# Side-chain swaps in a nanobody against Gp46

A tryptophan stands in a helical stretch of the target, Gp46 from Burkholderiaceae, with methionines close by and acidic loops around it. What should a nanobody offer such a surface?

Target sequence: MTNEAMLQKIPVVRDQDGYFIHPDLLHFWMVTMGEAEHCTDEQWAALEAQAGIKTTIYRLENENIDHPAYVSYFDNGNLDITAWDPSPEPGWWLLEISDSEDGPYAVYATHA

Starting nanobody: QVQLQESGGGLVQAGGSLRVSCAASGRTSGIQAMAWFRQAPGKEREFLAAMTLGGNTLYGDSVRGRFTISRDYAKNSVDLQLDGLRPEDTAVYYCAALRFFKPGGVRIKELYWGQGTQVTVSS

Predicted complex (target, then binder):
């Protein structure tokens, strides 16, 4: 068993449509949250504290309506958002690009 | 809704192998990961393995490197290769698909389940 910090930067391979989830975040949802159907803000803050990170969220719906990924997803009804790269400033790394009822969102992390 | 169909279960002798498969159909948009669980009679459902759409894998401790998750792009399926099977591996094996969304600042996990496929390992 290693004592390595969780949710740290790893190489990112987005799928054919541009989606991604960090393995430690997948473990959180599949194992740590067990049968719970939702994560509260307090539970998310505890995860951030445990990992020594802070996070931020970008939403595809907030891009310009001319953005290729916006057009693909919202105008054309296409899953393909490979053109979406909402990356913040240097020093942040991707935790997930996932879908939601309001469209795709991206979660980035940096050191707390 | 997404629909998951497992296949490949059956009866096998101890030390043998099986490959179980999970095909997803219906509304598959936004699926972040596919996973395998199992449940033996009288026990809680146990996580075995997951694969992200980006190809990253995660394994549960109980499998000890005997199970391998993979994707078959030709069949559009996520498979679990079960090697070195023992009688205690006898269980119903369930496929699950994971979607996330976060309405209103609360993260909501959506986990869709297949019907399960029986794996029985005899001595």

The structures and binding effects here are a computer's informed guesses, and none has been measured.

Residues are numbered sequentially along each chain, not by an antibody scheme. Every swap is in the nanobody, and Gp46 residues are marked as the target's. Each mutant is made from and compared with the working design, the best so far. At first this is the starting nanobody, which has no reliable placement on the target.

## V106Y+R107I

Both swaps fall in CDR3, where no contacts can yet be assigned. Keep or toss, binding-wise?

Prediction: Toss; binding worsens. Adding an aromatic ring and removing a positive charge leaves the nanobody unplaced, so contacts offer no explanation.

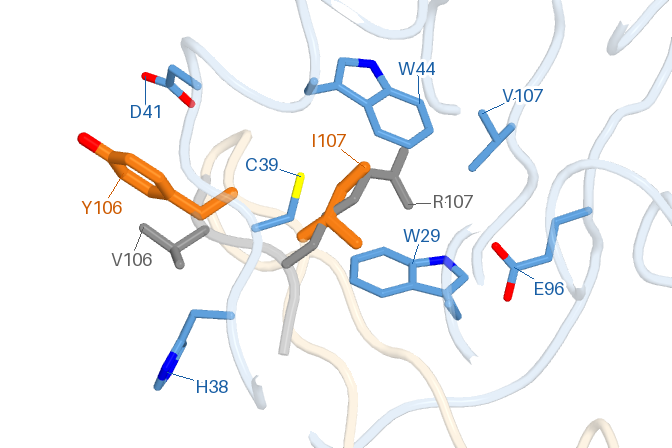
V106Y+R107I near target W29, H38 and W44, with old side chains gray, new ones orange and target residues blue. In every panel, a dashed line is a polar contact in that particular model; the description keeps to bonds found in a majority of the models.

## V106L+L111W

These swaps enlarge two hydrophobic CDR3 residues with no known partners. Is the mutant a tighter or a looser binder than the working design?

Prediction: Looser. The extra greasy bulk brings no settled binding mode.

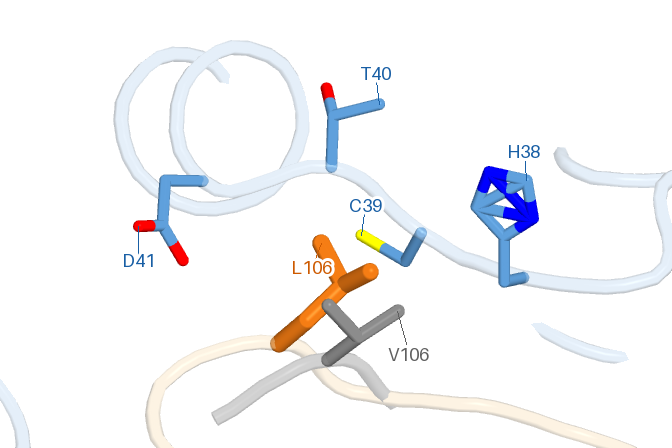
V106L near target H38, C39 and D41.

## G30R+F100V

G30 in CDR1 gains a charged side chain and F100 in CDR3 shrinks; neither has established contacts. True or false: this mutant and the working design bind about equally?

Prediction: True, about equally. Its position remains uncertain, and the starting nanobody stays.

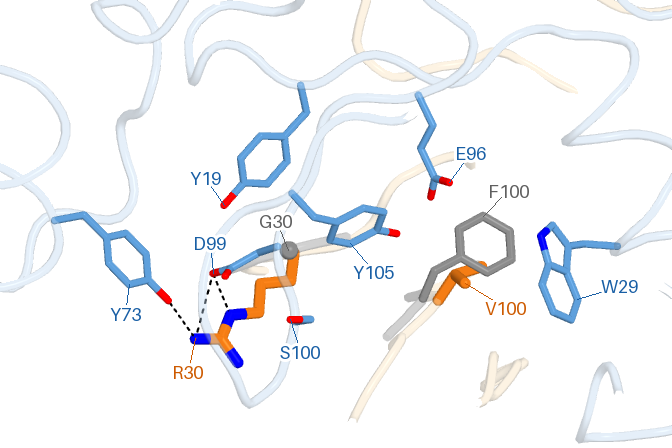
G30R+F100V near target Y19, W29 and D99.

## G54F+G105H

Two glycines without known contacts, in CDR2 and CDR3 respectively, acquire rings. Does that make a weaker or stronger partner for the target?

Prediction: Weaker, it appears. Replacing glycine restricts a loop's shapes, but without a trustworthy complex that is only a possible cause.

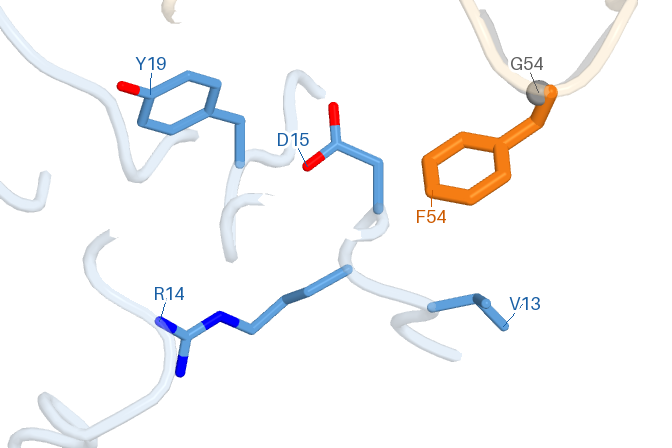
G54F near target V13, D15 and Y19, with the old binder laid onto the new pose.

## F100W+K109F

This pair puts large aromatics at two CDR3 positions whose partners are still unknown. Could you tell me whether it improves affinity?

Prediction: No, affinity drops. The mutant finds no definite seat, so the cause is unclear.

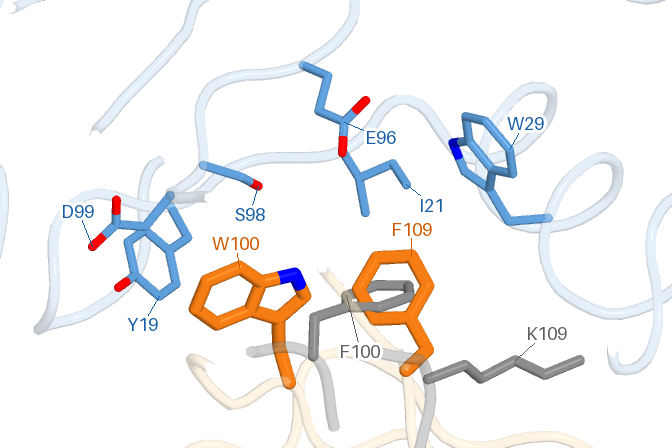
F100W+K109F near target I21, W29 and E96, with the old binder laid onto the new pose.

## G54I+I108K

CDR2 gains a branched side chain, and CDR3 trades one for lysine. Neither old residue has assignable contacts. What does this do to the interaction?

Prediction: It loosens the interaction. A positive charge might seem to suit an acidic target, but no dependable interface emerges.

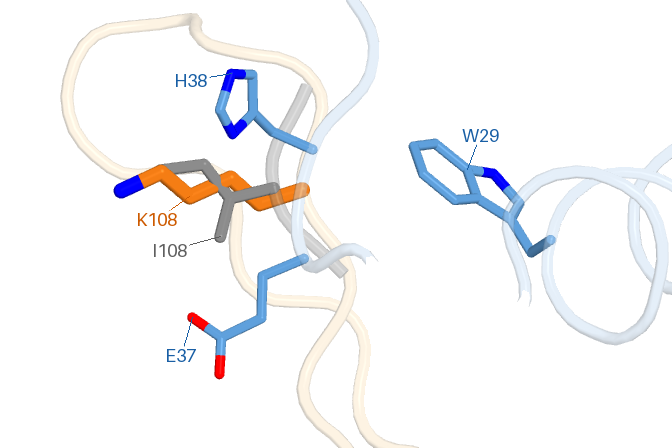
I108K near target W29, E37 and H38.

## F100L+K102L

Leucines replace an aromatic and a charged residue in CDR3, both so far without defined partners. Keep or toss?

Prediction: Keep; binding improves. The nanobody now settles into a credible position. L100 rests against target W29, while L102 lies on target I57 and Y105 and hydrogen-bonds through its backbone to target R59.

Leucine probably suits these nonpolar surfaces, though the two swaps share the credit. This mutant becomes the working design.

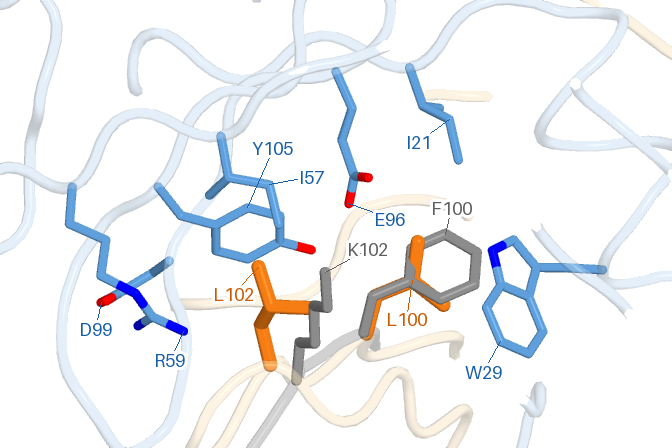
F100L+K102L near target W29, I57, R59 and Y105.

## L102Y+I108T

In CDR3, L102 has the contacts just described, and I108 leans on target H38. With tyrosine and threonine there, is binding tighter or looser?

Prediction: Neither; affinity roughly matches the working design, which stays. Y102 still covers target I57 and Y105 but lacks the backbone bond to target R59. T108 adds a hydrogen bond to target H38.

Elsewhere, nanobody R107 gains a salt bridge to target D41, and nanobody K109 touches target E37 but loses its bond to target A36. Gains and losses may cancel.

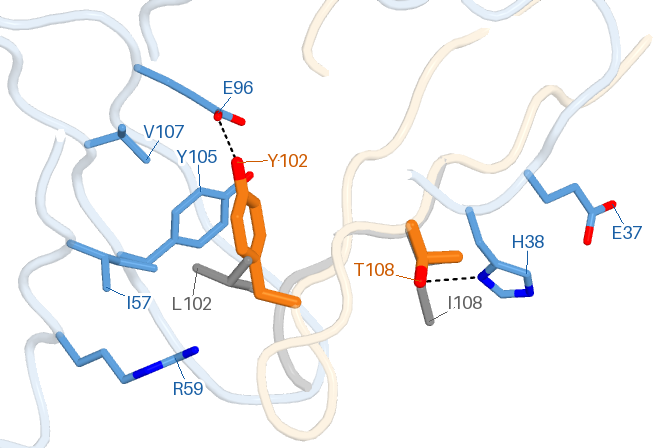
L102Y+I108T near target H38, I57, R59 and Y105.

## A50R+G54R

In CDR2, A50 grazes target L26 and M30, and G54 grazes target V13 and D15. True or false: arginines at both positions leave binding about equal?

Prediction: False; the mutant binds far worse and loses its defined placement. A long, charged side chain at position 50 plausibly fits badly against the hydrophobic helix, although G54R could also contribute.

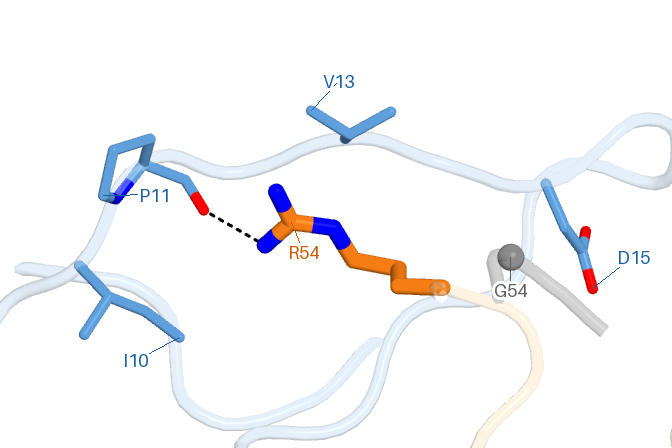
G54R near target P11, V13 and D15.

## G104A+L111F

Both CDR3 residues grow. G104 makes a backbone hydrogen bond to target D102, and L111 sits against target M30. Is this a weaker or stronger partner?

Prediction: Weaker, it appears, with no reliable docking. The loop may need glycine's flexibility, or phenylalanine may crowd the methionine.

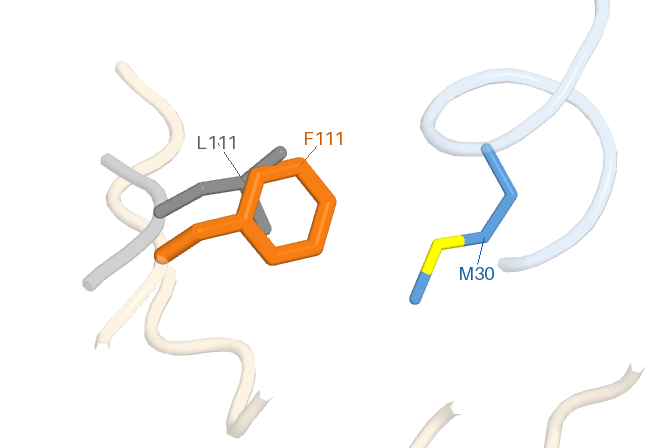
L111F beside target M30.

## L100H+L102A

L100 contacts target W29, and L102 contacts target I57, R59 and Y105. Would you tell me whether histidine and alanine at these CDR3 positions improve affinity?

Prediction: No, affinity drops, and the placement becomes uncertain again. One side chain is more polar and the other much shorter, which probably sacrifices the leucines' hydrophobic packing.

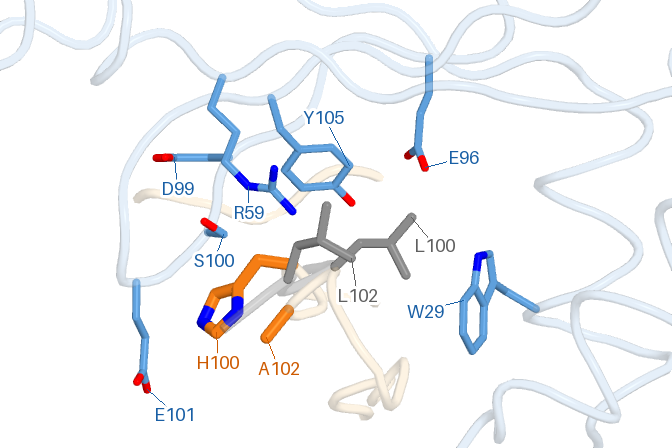
L100H+L102A near target W29, R59 and Y105.

## L102E+R107W

L102 covers target I57 and Y105. R107, also in CDR3, lies along target W29 and W44 and pairs backbone to backbone with target C39. Say what these swaps do to the interaction.

Prediction: They loosen it, and no clear binding mode survives. Glutamate may be costly to bury on a nonpolar patch, even near target R59, and tryptophan may be too large at 107.

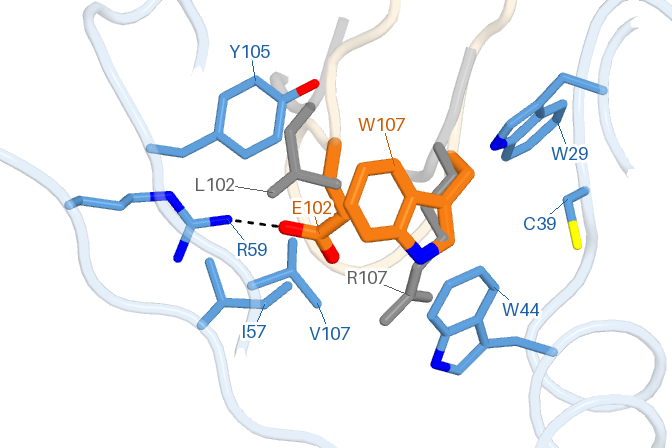
L102E+R107W near target W29, W44, I57 and R59.

## L98I+G104S

These are modest CDR3 changes to L98, which touches target M30, and G104, whose backbone bonds to target D102. Keep or toss?

Prediction: Toss; binding worsens, and the position is no longer secure. Both mutants that replace G104 fare worse, hinting that the loop needs glycine. Each has a second swap beside target M30, however, which could equally be responsible.

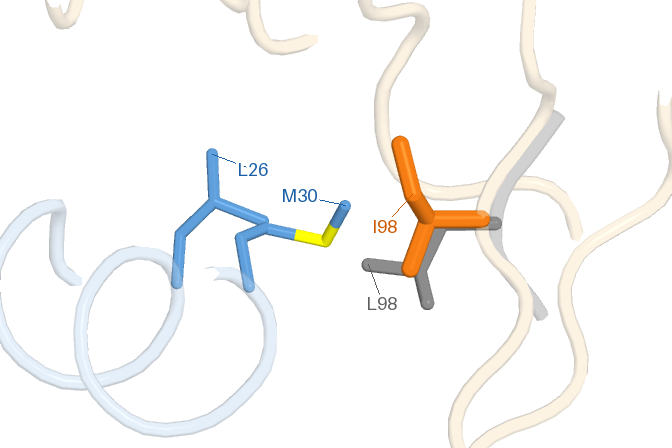
L98I beside target L26 and M30.

## R107Y+K109Y

In CDR3, R107 contacts target W29, C39 and W44. K109 lies on target W29 and hydrogen-bonds to the backbone of target W29, G34, A36 and E37. Do two tyrosines make a tighter or a looser binder?

Prediction: Far looser, with no credible placement. Lysine's amino group can serve several backbone carbonyls at once, which tyrosine cannot copy. That loss is a likely cause, though R107Y is not tested alone.

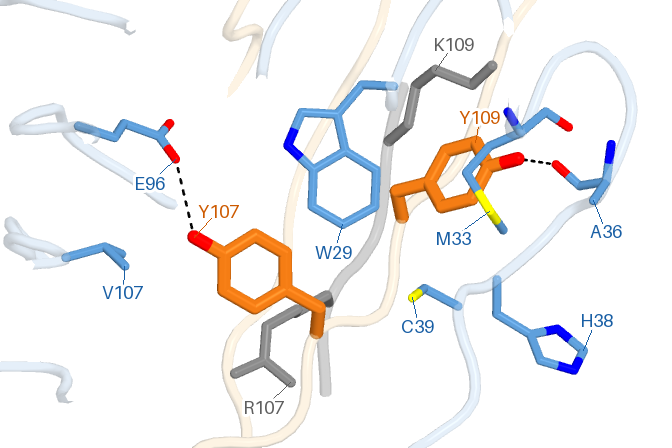
R107Y+K109Y near target W29, A36 and C39.

## L53G+R107F

L53 in CDR2 rests on target D15, while R107 in CDR3 runs along target W29 and W44. True or false: this mutant and the working design bind about equally?

Prediction: False; the mutant binds better. F107 retains both tryptophan contacts and the backbone pairing with target C39, and it reaches target Y105. G53 only brushes target D15. Nanobody Q32 and A50 now pack against target I21 and L26, respectively.

An uncharged ring likely suits this aromatic pocket, and removing a leucine from beside an aspartate may also help. Both swaps enter the working design.

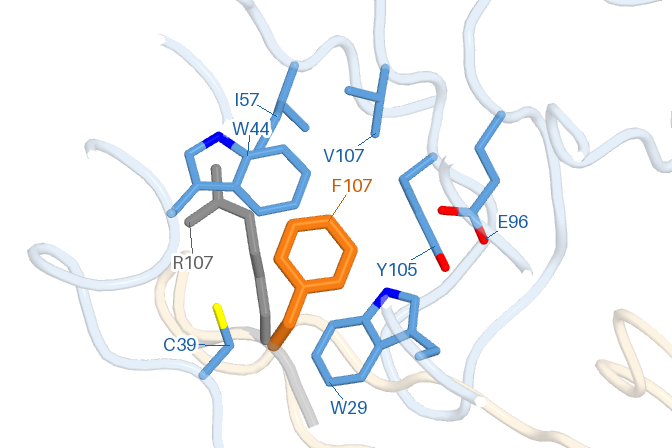
R107F among target W29, W44, I57 and Y105.

## G105D+I108T

In CDR3, G105 has no lasting target contact, and I108 leans on target H38. Do aspartate and threonine make a weaker or stronger partner?

Prediction: Much stronger, it appears. D105 forms a salt bridge with target R59, and T108 hydrogen-bonds to target H38 while still packing against it. Nanobody Q32 gains bonds to the backbone of target F20 and I97, and nanobody L100 reaches target I21. Packing of Q32 on target S98 and of nanobody F107 on target Y105 is lost.

I108T earlier brought no net gain alongside L102Y, so the salt bridge may matter more, but neither swap is isolated. Both are carried forward.

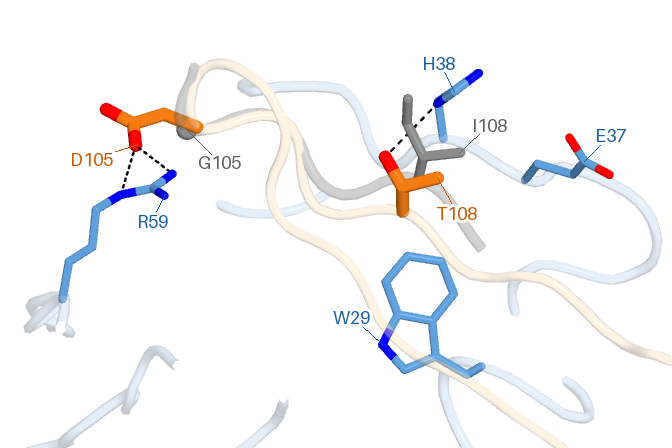
G105D+I108T near target H38 and R59.

## L58V+P103R

L58 in CDR2 sits against target L26 and H27, and P103 in CDR3 skims target S100 and D102. Can you tell me whether these swaps improve affinity?

Prediction: No, affinity is about steady. V58 keeps the helix contacts and adds target P23, while R103 meets target E101. Nanobody R99, F101 and L102 engage target D99, but L102 lets go of target R59, and T108 loses its bond to target H38. The interface seems to trade contacts evenly, and the working design stays.

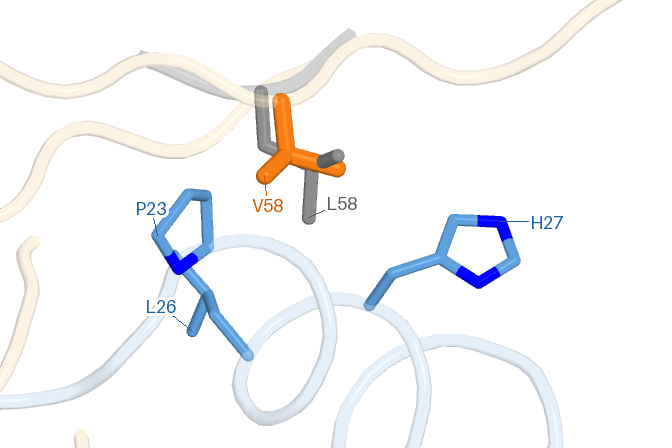
L58V beside target P23, L26 and H27.

## T52Y+F107W

T52 in CDR2 lightly touches target I21 and L26. F107 in CDR3 now nestles among target W29, W44, I57 and V107. What do larger side chains here do to the interaction?

Prediction: They loosen it greatly. Yet Y52 packs against target I21, P23 and L26, W107 adds packing on target C39 and Y105, and nanobody R45 forms a salt bridge with target E35. Nanobody N56 and L102 lose packing on target P23 and R59, respectively.

The contacts do not readily explain so large a drop. Crowding is possible, and both mutants with tryptophan at 107 fare worse.

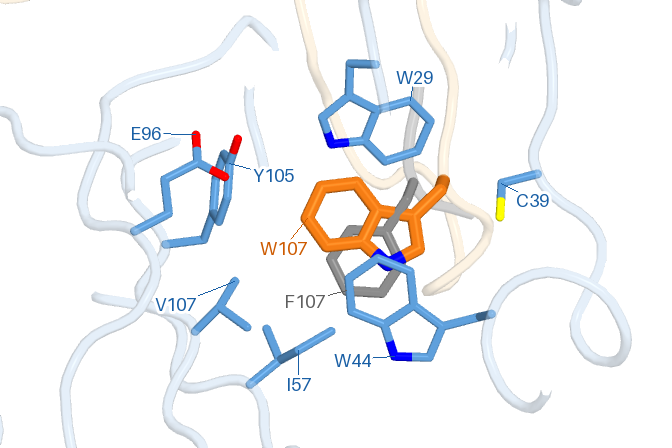
F107W among target W29, W44, I57 and Y105.

## What does Gp46 want from a binder?

The best design carries L53G+F100L+K102L+G105D+R107F+I108T. It has a confidently modelled interface and is predicted to bind far better than the start.

Final sequence: QVQLQESGGGLVQAGGSLRVSCAASGRTSGIQAMAWFRQAPGKEREFLAAMTGGGNTLYGDSVRGRFTISRDYAKNSVDLQLDGLRPEDTAVYYCAALRLFLPGDVFTKELYWGQGTQVTVSS

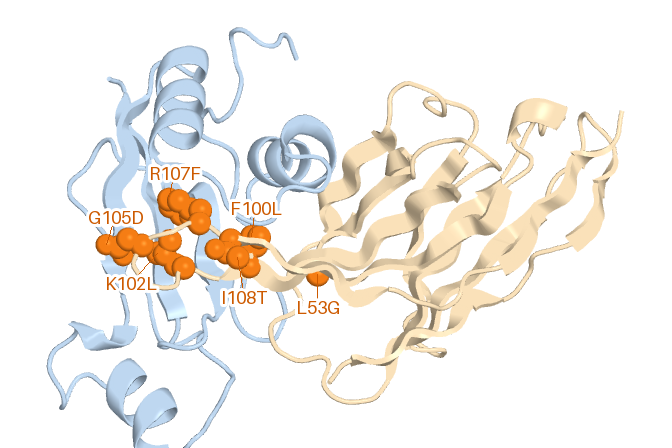
The whole final complex, with the target pale blue, the binder pale orange and side chains that differ from the start as orange spheres.

The predictions favor fitted hydrophobic side chains around target W29, mostly from CDR3. Nanobody L100 lies on that tryptophan, F107 sits between it and target W44, and L102 covers target I57 and Y105. Nanobody A35, F37, F47, L98 and L111 surround target M30, while A33 and L58 meet target L26.

They also favor polar groups with specific partners: nanobody D105 for target R59, T108 for target H38, and Q32 and K109 for the target's backbone. Backbone pairing of nanobody F107 and K109 with target C39 and E37 helps hold CDR3 in place.

They lean against arginines at nanobody positions 50 and 54, a tiny or acidic residue at 102, tryptophan at 107, and replacing G104 or K109. Because all swaps come in pairs, these cautions are inferences. Across the series, matching shape and chemistry is predicted to serve better than adding bulk.